A binder for this site on an oxidative damage protection protein from Endozoicomonas has to cover greasy side chains while satisfying the polar ones among them. The target's helices present W29 and F31 alongside Q28, E32, N33, D71 and K75, and its loops add R3 and P20.

Target sequence: MTRMVHCVRLKKEAEGLMVPPLPGPKGQWVFENVSQEAWTEWQIHQTRLINEKHLNLMQPEARQYLTEQMDKYFKGEAVDAADGYVPETK

Starting antibody Fv: VH: QVQLTESGPGLVAPSQSLSITCTVSGFSSPADADHWVRQPPGKGLEWLVVIDYNGITSYNSALKSRLSISKDNSKSQVFLKMNSLQTDDTAMYYCARLSAIQYWGQGTTLTVSS VL: DIELTQSPATLSVTPGDSVSLSCRASQSVRFFLHWYQQKSHESPRLLIKYADTLESGIPSRFSGSGSGTDFTLSINSVETEDFGMYFCQQAHDDVSTFGGGTKLEIK

Structure prediction before any mutation:
């Protein structure tokens, strides 16, 4: 049986993750509210942001930036462009 | 549907230890996080502790030295232990599930009195 | 620990009034802020999750807004079944906290 969640990004029932992908409240939130599809899309987008913006993840500013972009992504808000900007879905 | 049921001793003397069991039934993921929350009579809610699917725990800072949480996924049970009880630990104790707590037990009352 | 301050402590209204309840955090909790209703002798009930998302089965007269440190629960046209306690909760940090509550009572 496939675990289903109401995905806040896709705005529909979709196949969820098998386990929380991160420790703590952030990981638990993703596990409860984000589909596998949307999580994978975010992971790809995050990698593009890191590479395009030359982010140094040892610096707190870079980690805070990614947290803000992740929040925007999953709330359906406009995120900063990585190469090949993807329009917001309504 | 998911149901949470707390089972505890009811009445305990000061300085003794509390042990409460939460049994989870119905549809639920074993990877959901489990919480304990208490409410003294006529007062607000106080978050106590969480345990995640890996068994990683976080505790209320003021109570950390007296609290312990564990779980047995094979029995769908979550356990709360609290040491060195005092009368101001008298409260309703709830088990709860999910980060935005959708599922609450009915609660079990603990009275700490000599 | 993140302190949540709810105001007012008590709010007396007549059914049909619209009201707003405030929850302020001592530091940013981004959108990890939840609202609960608790009636006498009942377990809390989740109303709003993640600042602004209405929980399934909750009447649409309830709404939530805010982010960061300043959050509002709004009730349009209060009904008699809405009287009771309202709590906010932050779940941003590993250590979660609740606000002190707002009592909504009949005037």

Numbering is sequential along each chain. All structures here, and all verdicts on binding, come from computation rather than experiment.

At the start, the heavy chain meets target P20, Q28, F31 and E32, and the light chain meets target W29, N33, T67, D71 and K75. This design serves as the current lead.

Trial 1 combines heavy-chain L98I with light-chain Y50R. The leucine rests on target E32, and the tyrosine lies against target W29 and hydrogen-bonds to N33. Predicted affinity falls. The variant's pose is too uncertain to explain why.

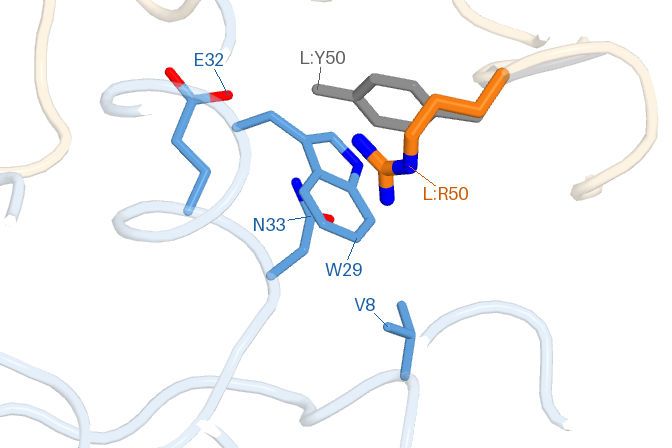
Light-chain Y50R, overlaid on the earlier pose near target W29, E32 and N33, with the old side chain gray, the new one orange and the target blue. In every panel, a dashed line is a polar contact in that particular model; only those that persist from model to model count as bonds in the text.

Trial 2 makes heavy-chain D32Y and light-chain A91S. The aspartate only grazes target R3, Q28 and F31, as the alanine does target P25. Predicted affinity rises, and both are kept. The tyrosine hydrogen-bonds to target R3 and covers F31, while the serine stays peripheral. Heavy-chain A33 and light-chain Y50 gain hydrogen bonds to target Q28 and E32, respectively. Ring-on-ring packing is a plausible cause, though neither substitution is tested alone.

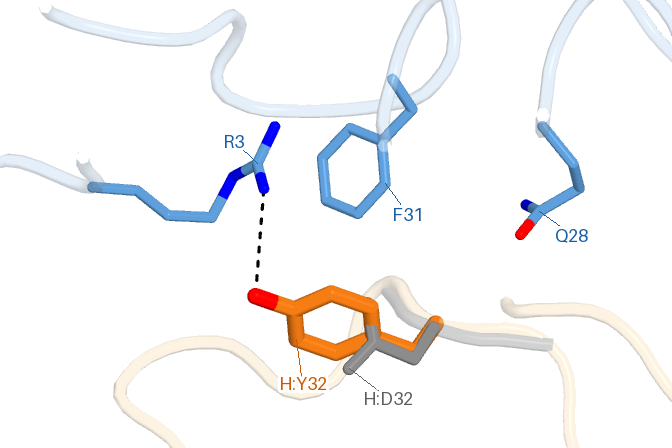
Heavy-chain D32Y beside target R3, Q28 and F31.

Trial 3 replaces that tyrosine through heavy-chain Y32V and adds light-chain R30H, where arginine touches target T67 and forms a salt bridge with D71. The variant is a far poorer predicted binder. Valine reaches neither target R3 nor F31, and histidine offers D71 only a hydrogen bond. Both shorter side chains may contribute.

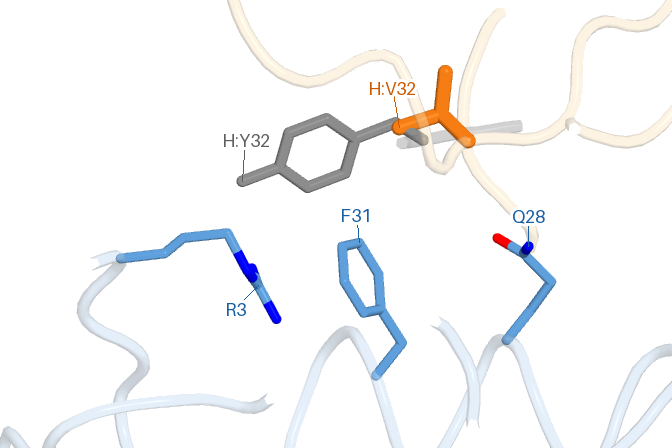
Heavy-chain Y32V with target R3, Q28 and F31.

In trial 4, heavy-chain Y32F removes just the hydroxyl that bonds to target R3. Predicted affinity is about unchanged, and tyrosine stays. Phenylalanine still lies against target F31, suggesting that the ring matters more than the hydrogen bond.

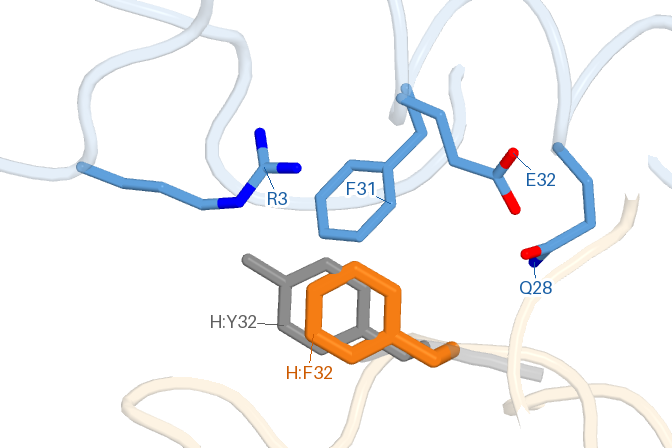
Heavy-chain Y32F among target R3, Q28, F31 and E32.

Trial 5 pairs heavy-chain Y32H and L98W, altering the contacts with target R3 and F31 and with target E32. The pair is predicted to diminish binding. Tryptophan still meets E32, but histidine merely brushes target Q28, and heavy-chain A33 loses its backbone bond to that residue. A smaller, more polar ring may be a poor partner for target F31.

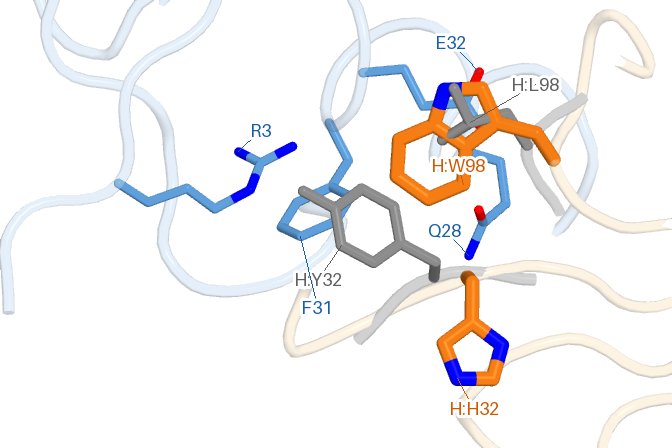
Heavy-chain Y32H and L98W near target R3, Q28, F31 and E32.

Trial 6 tries heavy-chain S28P, at a serine skimming target M1 and R3, with heavy-chain Y32T, at the ring on target F31. This variant is less likely to bind, by the model. Proline makes no lasting contact. Threonine touches target F31 and hydrogen-bonds to E32, but the bond to R3 goes, as does that between light-chain Y50 and target E32. A small side chain may not make up for the ring, or proline may strain the loop.

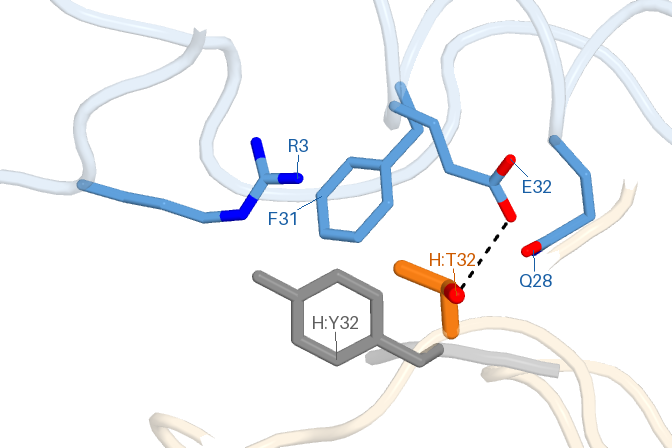
Heavy-chain Y32T beside target R3, Q28, F31 and E32.

Trial 7 makes heavy-chain T57A in CDR-H2, where threonine has no persistent contact with the target. The substitution is predicted to boost binding and joins the current lead. Alanine makes no steady contact either, so the contacts leave this gain unexplained.

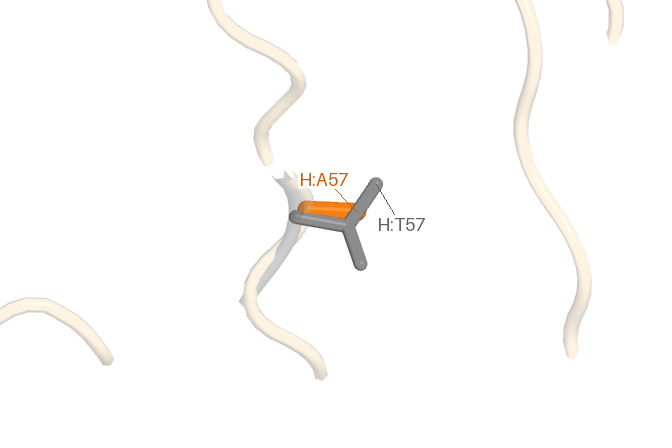
Heavy-chain T57A, with no target residue near enough to draw.

Trial 8 brings together heavy-chain Y32T and L98W. In the current lead, the tyrosine touches target R3, F31 and E32, and the leucine touches E32. Predicted affinity drops. Tryptophan holds its contact, while threonine only grazes target Q28. Heavy-chain P30 now meets target R3 and F31, apparently without compensating, though tryptophan's bulk could also be responsible.

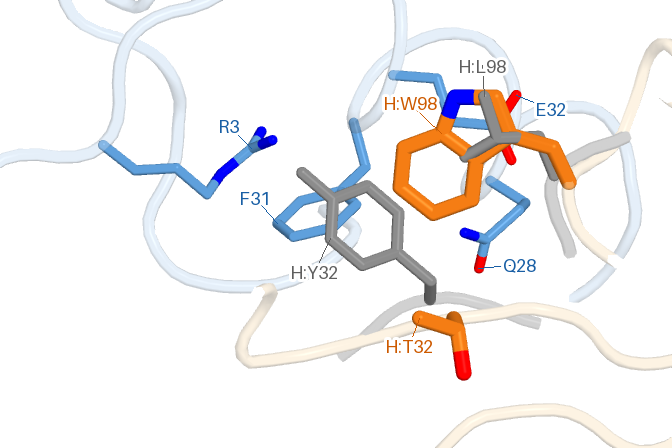
Heavy-chain Y32T and L98W with target R3, Q28, F31 and E32.

Trial 9 introduces heavy-chain A31P and L98N. The alanine touches target F31 and bonds to Q28 through its backbone, and the leucine lies on target E32. Predicted affinity falls sharply. Proline meets target P20 and F31 but loses the backbone bond, and neighboring heavy-chain Y32 lets go of target R3 and F31. Asparagine still contacts E32. Proline may distort CDR-H1, although asparagine's share is unknown.

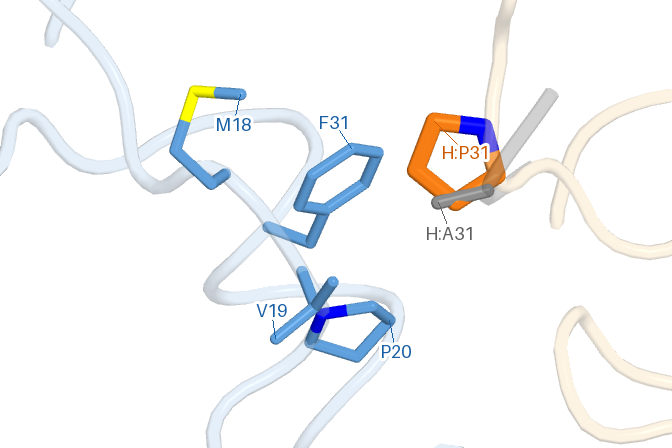
Heavy-chain A31P near target M18, V19, P20 and F31.

In trial 10, heavy-chain Y32D replaces the ring on target F31, and light-chain H92Y changes a residue at the fringe of target P25. The model finds this variant much less likely to bind. Aspartate only skims target R3, Q28 and F31, and the new tyrosine adds no firm contact. The lost packing probably accounts for part of the decline.

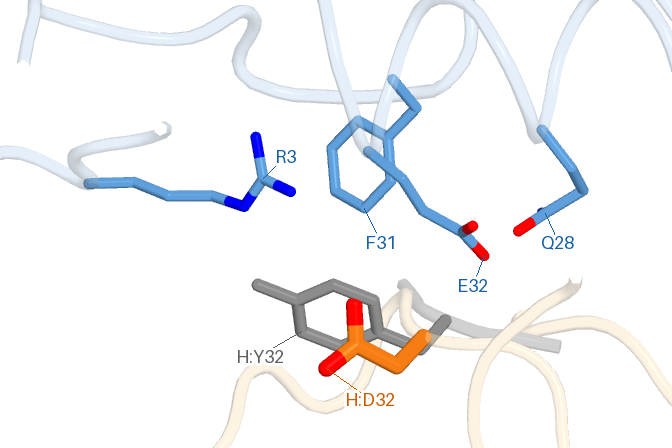
Heavy-chain Y32D among target R3, Q28, F31 and E32.

Trial 11 repeats heavy-chain Y32D, this time with light-chain R30S at the salt bridge to target D71. The result is a poorer predicted binder. Aspartate now pairs with target R3, and serine hydrogen-bonds to D71. The new charge pair seems insufficient to repay the loss of both the ring and the arginine.

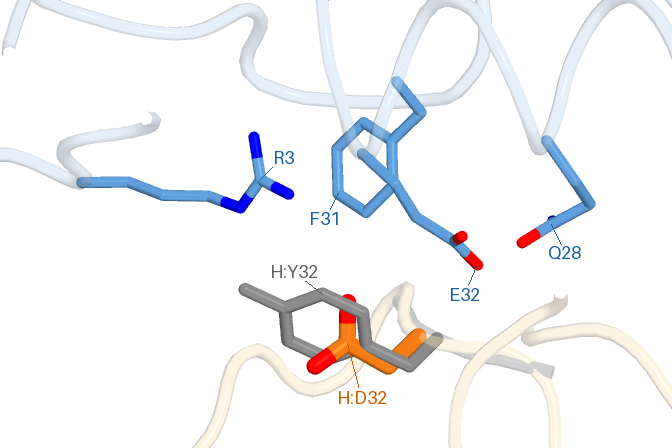
Heavy-chain Y32D beside target R3, Q28, F31 and E32.

Trial 12 tests light-chain Y50N, at a tyrosine that leans on target W29 and hydrogen-bonds to E32 and N33. Predicted affinity holds roughly level, and the current lead stands. Asparagine both touches and hydrogen-bonds to target W29, so the tyrosine's ring and its two bonds appear replaceable.

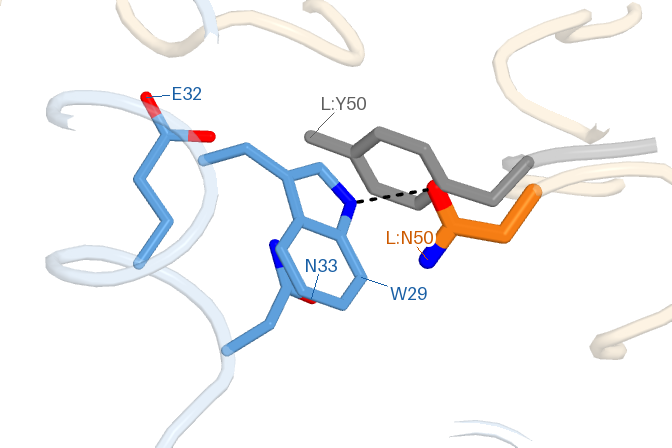
Light-chain Y50N with target W29, E32 and N33.

Trial 13 makes heavy-chain Y32K and A33R. The tyrosine spans target R3, F31 and E32, and the alanine sits against target Q28 with a backbone hydrogen bond. Together they are predicted to diminish binding greatly. Lysine only brushes Q28, while arginine lies along target P25 and Q28 without that bond. Heavy-chain L98 and S99 both lose target E32, suggesting that the long cationic side chains disturb the neighboring loop too.

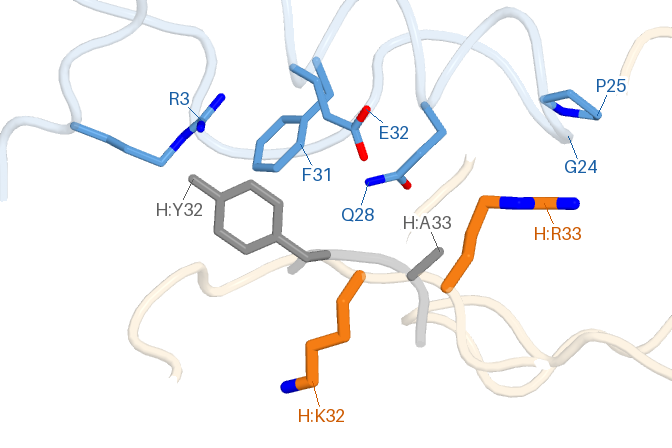
Heavy-chain Y32K and A33R near target R3, P25, Q28, F31 and E32.

Trial 14 places light-chain S91D at a position in faint contact with target P25. Predicted affinity falls. Aspartate is just as peripheral, but light-chain Y50 loses its bond to target E32. Because Y50N also gives up that bond with little effect, a charge lacking a partner may be the better explanation.

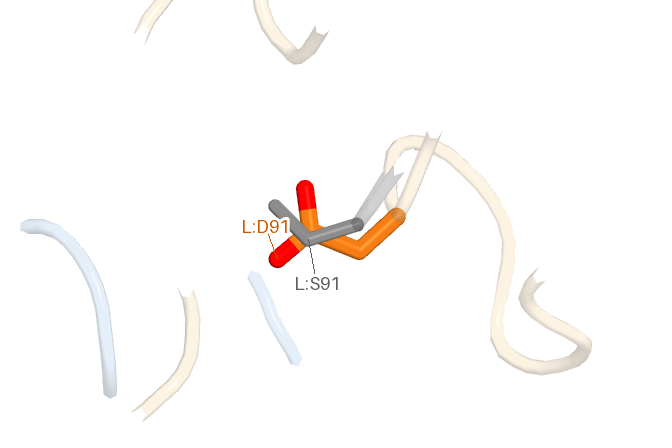
Light-chain S91D, with no target residue close enough to show.

Trial 15 combines heavy-chain S29L, where serine grazes target R3, M18 and F31, with heavy-chain Y32F, at the hydroxyl bonded to R3. The variant is far less likely to bind, by the model. Leucine presses on target R3, and phenylalanine keeps F31. Since Y32F alone was about neutral in an earlier lead, suspicion falls on leucine, whose greasy bulk may suit the charged arginine poorly.

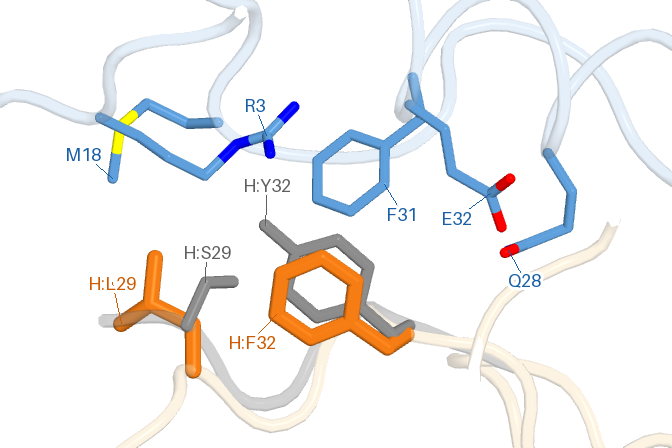
Heavy-chain S29L and Y32F with target R3, M18, Q28, F31 and E32.

Trial 16 makes light-chain D93E and D94N, at CDR-L3 aspartates that skim target P25 and, for the second, G24. These conservative substitutions give a poorer predicted binder. The contacts stay equally faint and offer no explanation.

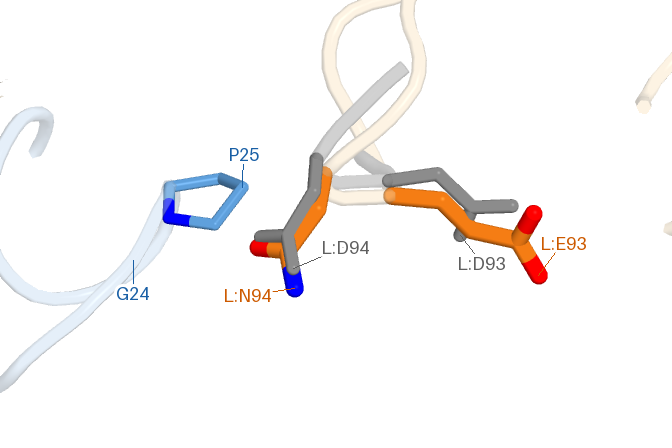
Light-chain D93E and D94N near target G24 and P25.

Trial 17 pairs heavy-chain L98F, at the contact with target E32, and light-chain Y50L, at the tyrosine touching target W29, E32 and N33. Predicted affinity rises, and both are carried forward. Phenylalanine rests on E32. Leucine fits against target W29 and N33, and its backbone hydrogen-bonds to K75. Light-chain K49 gains a bond to target N33, and heavy-chain A31 reaches target P20. Closer packing may be the reason, but the credit cannot be divided.

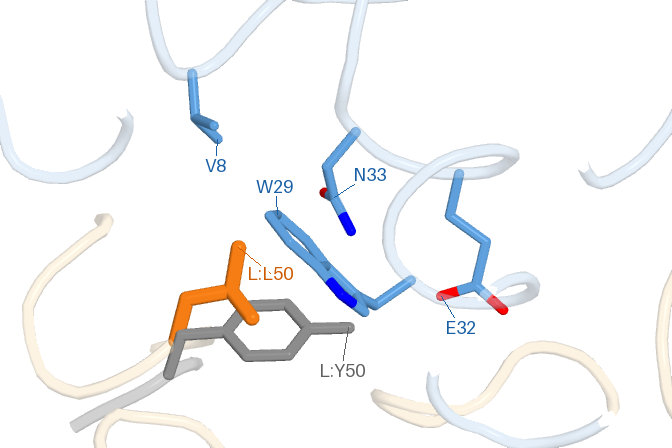
Light-chain Y50L beside target W29, E32 and N33.

Trial 18 makes heavy-chain Y32E, at the ring touching target R3 and F31, and light-chain L50Y, at the leucine touching target W29, N33 and K75. Predicted affinity falls steeply. Glutamate forms a salt bridge with R3 but leaves F31, and heavy-chain A31 and A33 lose their backbone bonds to target Q28. Tyrosine keeps W29 and bonds to N33 but gives up K75. Losses on both chains probably outweigh the new charge pair.

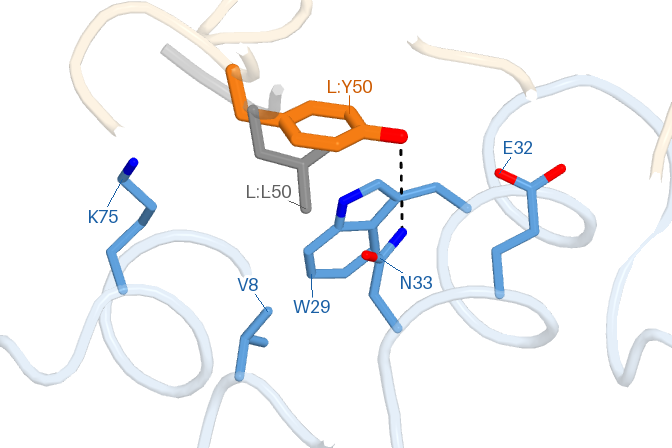
Light-chain L50Y with target W29, E32, N33 and K75.

The best design is that of trial 17, carrying heavy-chain D32Y, T57A and L98F and light-chain Y50L and A91S. It is a far better predicted binder than the start, with a confidently modelled interface.

Final sequence: VH: QVQLTESGPGLVAPSQSLSITCTVSGFSSPAYADHWVRQPPGKGLEWLVVIDYNGIASYNSALKSRLSISKDNSKSQVFLKMNSLQTDDTAMYYCARFSAIQYWGQGTTLTVSS VL: DIELTQSPATLSVTPGDSVSLSCRASQSVRFFLHWYQQKSHESPRLLIKLADTLESGIPSRFSGSGSGTDFTLSINSVETEDFGMYFCQQSHDDVSTFGGGTKLEIK

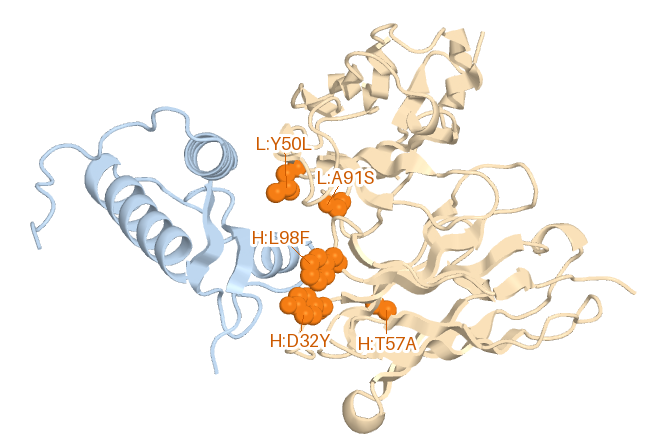
The final complex, with the target pale blue, the binder pale orange and side chains that differ from the start as orange spheres.

For this target, the predictions favor tyrosine or phenylalanine at heavy-chain 32, packed on target F31, between alanines at 31 and 33 whose backbones bond to target Q28. Target E32 is served by heavy-chain F98 and the hydrogen bonds of S99. Alanine is preferred to threonine at heavy-chain 57, for no visible reason. On the light chain, the favored arrangement puts F31, F32 and L50 around target W29, with K49 bonding to target N33, and R30 and D52 forming salt bridges to target D71 and K75.

The predictions argue against aspartate at light-chain 91. They also disfavor, though only through paired substitutions, small or charged residues at heavy-chain 32, bulk at heavy-chain 29 or 33, proline at heavy-chain 31, and shortening light-chain R30. In these models, no variant that trades the ring on target F31 for a salt bridge to R3 comes out ahead.